A binder at this site had to cover hydrophobic side chains scattered over several loops and short helical stretches, while also accommodating the charged residues and exposed backbone between them. Burying nonpolar surface is favorable, but burying a polar group without a partner is costly, and here the two kinds of surface lay side by side.

The target was the Phage-Barnase-EndoU-ColicinE5/D-RelE like nuclease 3 domain-containing protein from Zhenhengia yiwuensis, possibly just one domain of it: MRASRQCLRRLHDELREVICPEREIRGIFIDERTKKHIRRRHPYTYKLYFDKLVEVLREPDYIGIDGLATGRFELVKWYKDPLLVALKIDEQYRIFVSSMYIIEPGRIKKRIEYGTLKGIEIHKVEHKKINCV

The starting design was an 88-residue minibinder: MAGLSPEERKKKQELLSELARLGSRVWELNIKHAHTMIQLKGIKKPLNKEEKAQRKKLEKEALKKFNKEMKEVQKKYKERKKELEALQ

All structures and effects described here came from computational prediction, and none was confirmed by experiment. Each variant was compared with the parent sequence, meaning the best design up to that point, and every substitution was made in the binder.

The first variant, A34P, was predicted to impair binding severely. Ala34 sat in the binder's first helix, against target Leu68, and with proline there the complex could not be modelled reliably. Proline lacks the amide hydrogen that a helix needs, so it may have distorted the binding helix, although its ring could also have crowded the target.

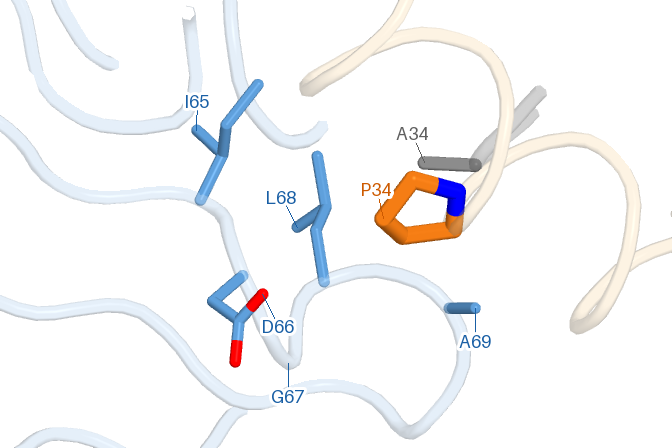
A34P overlaid on the parent pose near target Leu68 and Ala69, with the old side chain in gray, the new one in orange and target residues in blue. Dashes in these pictures mark polar contacts in a single prediction; the text counts only contacts that most of the models share.

With A34M, predicted affinity was also far lower. The small contact with target Leu68 gave way to an uncertain binding mode. Because methionine is comfortable in helices, this suggested a shortage of room at position 34.

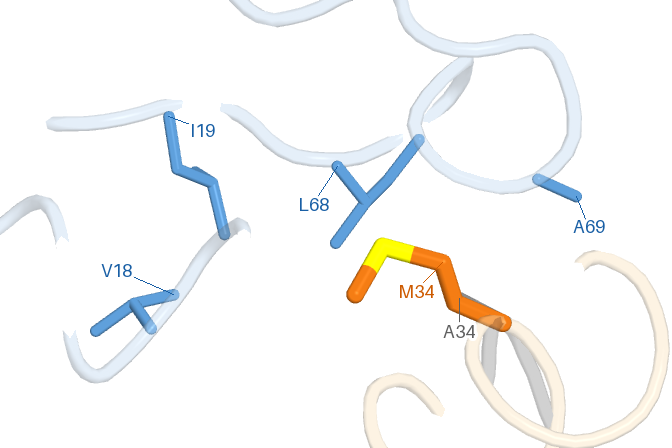
A34M overlaid on the parent pose, with target Val18, Ile19, Leu68 and Ala69.

K44V left predicted binding essentially unchanged and was not kept. Lys44, in a binder loop, had formed a salt bridge with target Glu91, whereas valine made no lasting contact. Elsewhere, binder Trp27 gained a contact with target Thr116, and binder Asn30 lost its hydrogen bond to target Gly115. The salt bridge appeared dispensable, as charge pairs exposed to water often are.

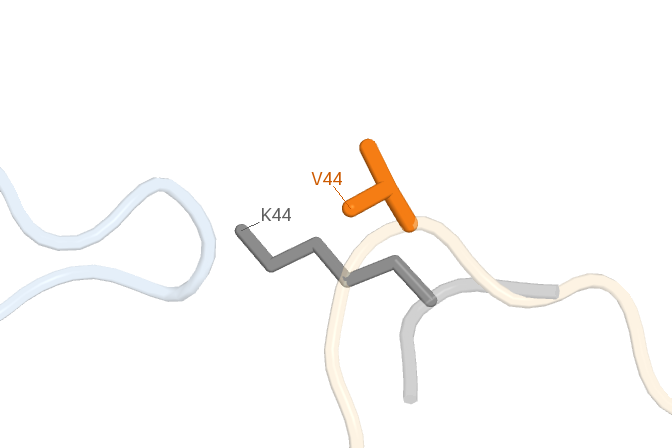
K44V with the parent binder overlaid on the new pose, and no target residue near enough to be drawn.

W27I was predicted to destabilize the complex greatly. From the first helix, Trp27 had spread across target Ile65, Gly115, Leu117 and Lys118, and the isoleucine variant found no convincing placement. Isoleucine probably gave up much of that coverage without offering any polar interaction in exchange.

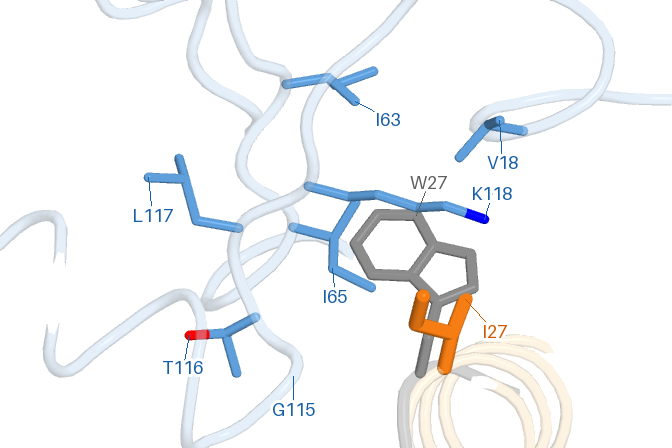
W27I overlaid on the parent pose, with target Ile65 and Gly115 through Lys118.

N30Y increased predicted affinity and became part of the parent sequence. Asn30, one helical turn from Trp27, had made a hydrogen bond to the backbone of target Gly115. Tyrosine instead lay against target Ile65, Asp66 and Thr116, while binder Trp27 picked up target Val18 and Thr116 and lost Leu117. An aromatic ring bridging two target loops was apparently worth more than the single hydrogen bond.

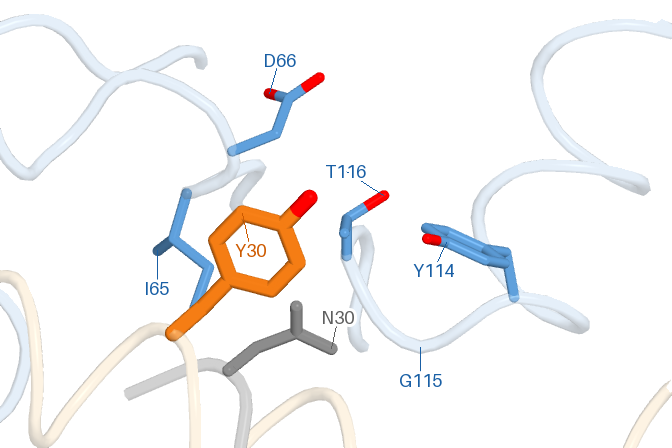
N30Y beside target Ile65, Asp66, Gly115 and Thr116.

On this new parent, H35V made predicted binding much weaker. His35, farther along the first helix, had hydrogen-bonded to the backbone of target Val18 and rested on Pro21. No dependable complex emerged with valine, whose short side chain cannot donate a hydrogen bond and plausibly left that backbone without a partner.

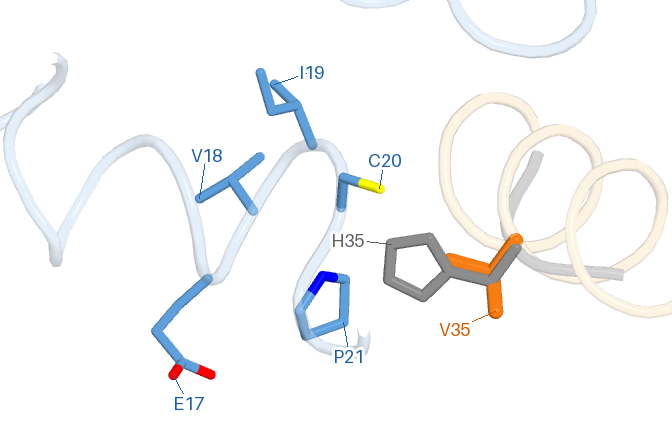
H35V overlaid on the parent pose, alongside target Glu17 through Pro21.

M37W decreased predicted affinity sharply. The binder's Met37, also in the first helix, had leaned on target Ala69, and the tryptophan variant could not be positioned with confidence. A rigid double ring may have been too bulky beside a loop to which flexible methionine could adapt.

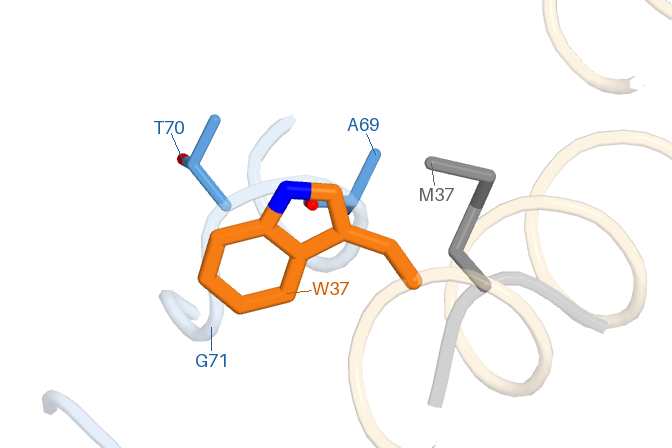
M37W next to target Ala69, Thr70 and Gly71.

The conservative substitution I43V had no appreciable effect on predicted affinity, so the parent sequence stood. Ile43, in the binder loop, had only grazed target Arg23, and valine had no consistent partner. There was seemingly little to lose at this position.

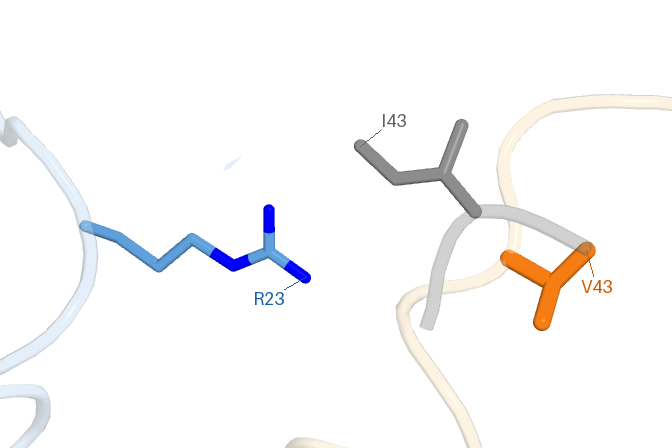
I43V near target Arg23.

H33Y+A34I+M37Y was predicted to impair binding drastically. In the parent, all three helix positions faced target Ala69: His33 brushed it, Met37 lay against it, and Ala34 touched both it and Leu68. With all three enlarged, the binding mode became uncertain. Crowding at 34 or 37 would fit the earlier variants, but the individual effects could not be separated.

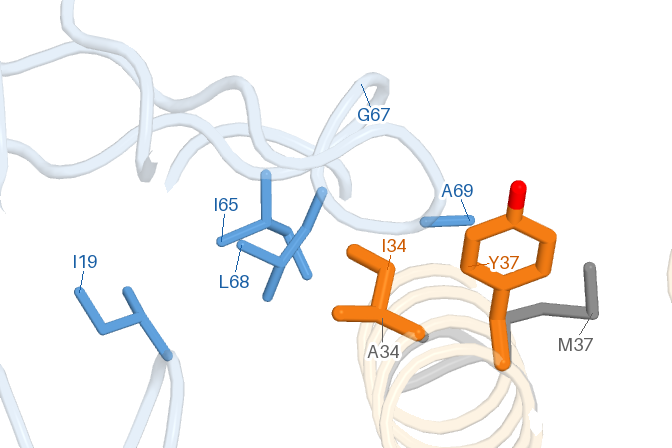
A34I and M37Y overlaid on the parent pose, with target Ile65, Gly67, Leu68 and Ala69.

A34E gave far weaker predicted binding. Alanine's fit against target Leu68 and Ala69 was replaced by no credible arrangement. Glutamate would have brought both length and charge into a largely nonpolar spot, which reinforced the inference that little more than a methyl group fitted there.

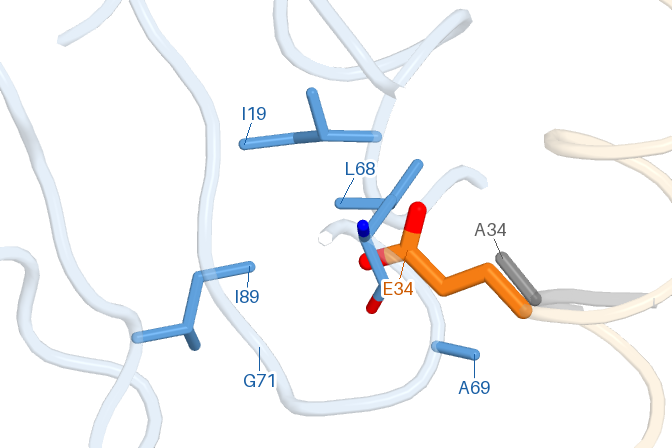
A34E overlaid on the parent pose, among target Ile19, Leu68, Ala69 and Ile89.

G23A was predicted to stabilize the complex and was carried forward. Gly23, in the first helix, had skimmed target Glu113, Tyr114 and Gly115. Alanine added only a faint contact with target Ile112, and the salt bridge from binder Lys81 to target Glu113 disappeared. The contacts therefore did not explain the gain well; alanine's much greater helix propensity was a plausible cause.

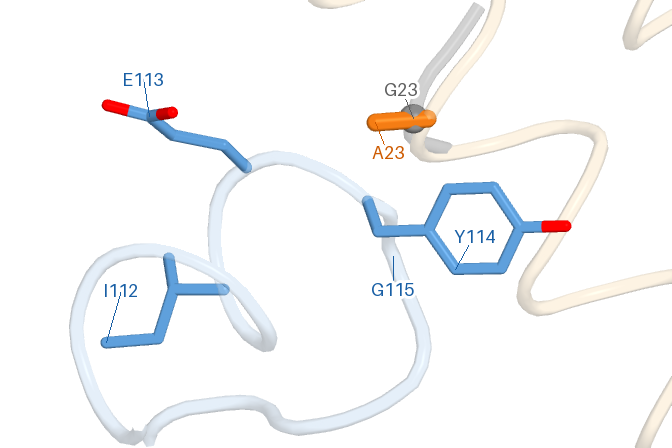
G23A facing target Ile112 through Gly115.

With H35R, predicted affinity stayed about level, and histidine was retained. Arginine preserved the hydrogen bond to the backbone of target Val18 and the contact with Pro21, and added a bond to the backbone of Glu17. Meanwhile, binder Lys44 came near the like-charged target Arg23, and binder Trp27 lost contact with target Gly115, perhaps offsetting the extra bond. Together with H35V, this suggested that position 35 needed a donor able to reach the target backbone.

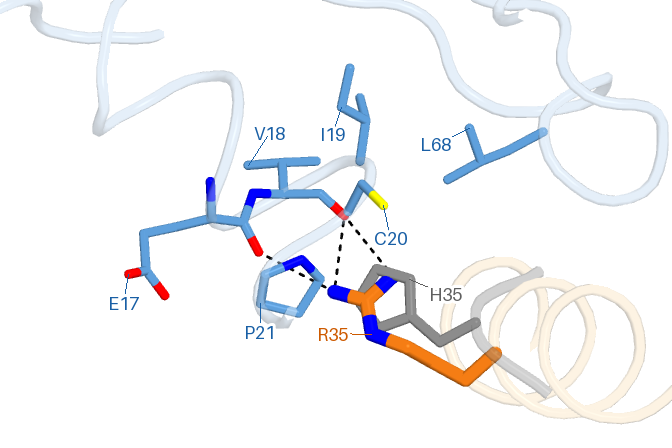
H35R with target Glu17, Val18, Pro21 and Leu68.

W27T+M37I+Y77M was predicted to improve binding, and all three substitutions entered the parent sequence. In the preceding model, Trp27 had covered target Val18, Ile65 and Gly115 through Lys118. The much smaller threonine still touched Ile65 and Lys118 and formed a hydrogen bond to the Gly115 backbone. Binder Ile37 met target Ala69 more lightly than methionine had. In the second helix, Tyr77 had scarcely reached target Glu113, whereas Met77 settled against target Tyr114.

No single substitution could be credited. Threonine's hydrogen bond might explain the contrast with the similarly branched isoleucine in W27I, but the surrounding sequence also differed, and Tyr30 now supplied aromatic packing nearby.

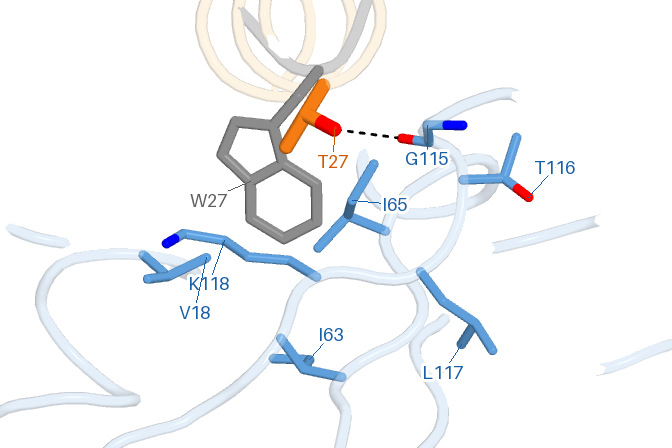
W27T with target Val18, Ile65 and Gly115 through Lys118.

A23N lowered predicted affinity. Alanine had made only light contact with target Ile112 through Gly115, while asparagine formed hydrogen bonds to the backbone of Ile112 and Glu113. Judged by contacts alone, that would have looked like progress. Asparagine's poorer helix propensity and the cost of stripping water from its amide may have outweighed the new bonds.

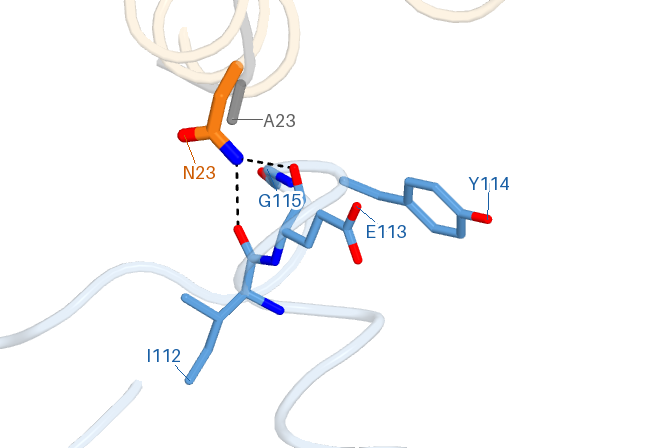
A23N beside target Ile112, Glu113, Tyr114 and Gly115.

For H33V+Q74M+M77L, predicted binding was much weaker. Binder His33 had been marginally in touch with target Ala69, binder Gln74 had no regular partner, and binder Met77 had rested on target Tyr114. The variant yielded no trustworthy complex. Leucine may have fitted Tyr114 less well, or valine may have weakened the first helix, but neither was tested alone.

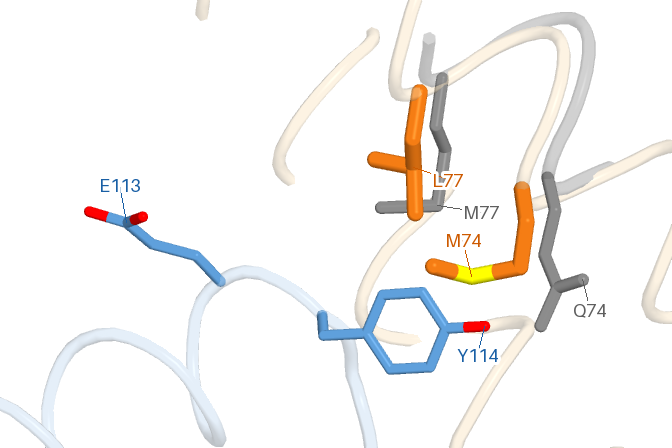
Q74M and M77L overlaid on the parent pose, near target Glu113 and Tyr114.

V26A+T27W+A34R was predicted to destabilize the complex severely. In the first helix, Val26 had covered target Gly115, Thr27 had bonded to that residue's backbone, and Ala34 had sat against target Leu68 and Ala69. The variant's placement was too uncertain to show what replaced these contacts. Arginine at 34 was the likeliest culprit, given the single substitutions there and the presence of Trp27 in earlier parents, though the other changes could have contributed.

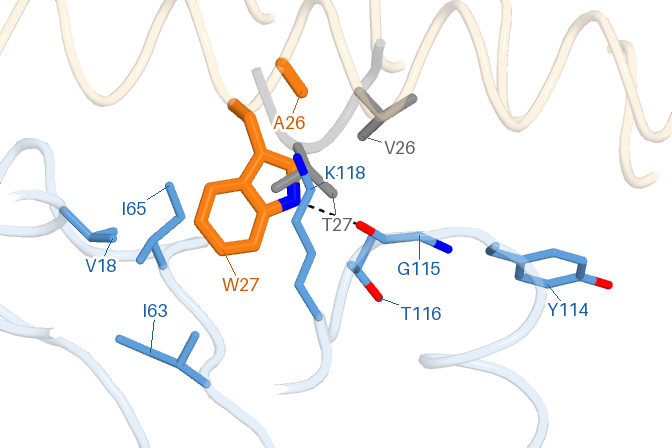
T27W and V26A with target Ile65, Tyr114, Gly115 and Lys118.

A23E+A34W+H35E brought a large decrease in predicted affinity. It replaced the binder's light contact with target Ile112 through Gly115, its close fit at Leu68 and Ala69, and its hydrogen bond to Val18, and no reliable binding mode remained. Tryptophan was probably too large for position 34, and a charged glutamate side chain at 35 could not act as a donor, although the combination left each share unresolved.

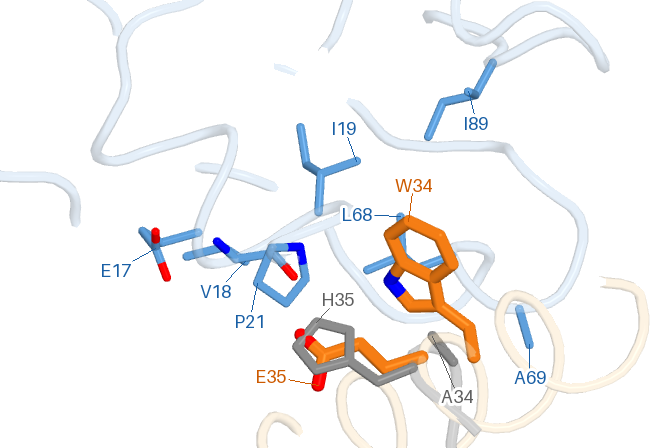
A34W and H35E overlaid on the parent pose, with target Val18, Pro21, Leu68 and Ala69.

The best design overall was G23A+W27T+N30Y+M37I+Y77M, with a confidently modelled interface and far higher predicted affinity than the start: MAGLSPEERKKKQELLSELARLASRVTELYIKHAHTIIQLKGIKKPLNKEEKAQRKKLEKEALKKFNKEMKEVQKKMKERKKELEALQ

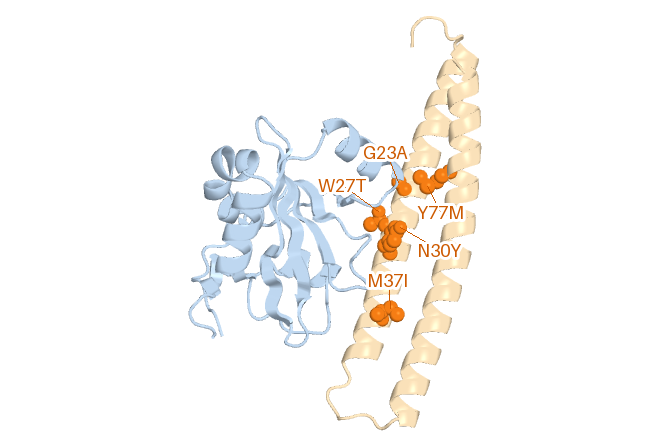
The whole final complex, with the target in pale blue, the binder in pale orange and side chains that differ from the start as orange spheres.

For this target, the predictions favored an interface carried by one face of the binder's first helix. At its center, an aromatic Tyr30 spanned target Ile65, Asp66 and Thr116, and a hydrophobic Ile31 met target Val18 and Ile65. Position 34 favored alanine against target Leu68 and Ala69, and position 35 favored a donor, histidine or arginine, for the backbone of target Val18. Around target Gly115, the best design used a small, helix-forming Ala23, a nonpolar Val26 and a hydrogen-bonding Thr27. Binder Met77 on target Tyr114 and a hydrogen bond from binder Gln39 to target Glu22 completed the interface. Ile31 and Gln39 were never varied, and Val26, Thr27 and Met77 were assessed only in combinations, so those preferences were less certain.

The predictions argued against proline or larger side chains at 34, valine at 35, tryptophan at 37, asparagine at 23 and, at least in the starting background, isoleucine at 27. The loop contacts at 43 and 44 mattered little, and extra hydrogen bonds did not by themselves mean stronger predicted binding.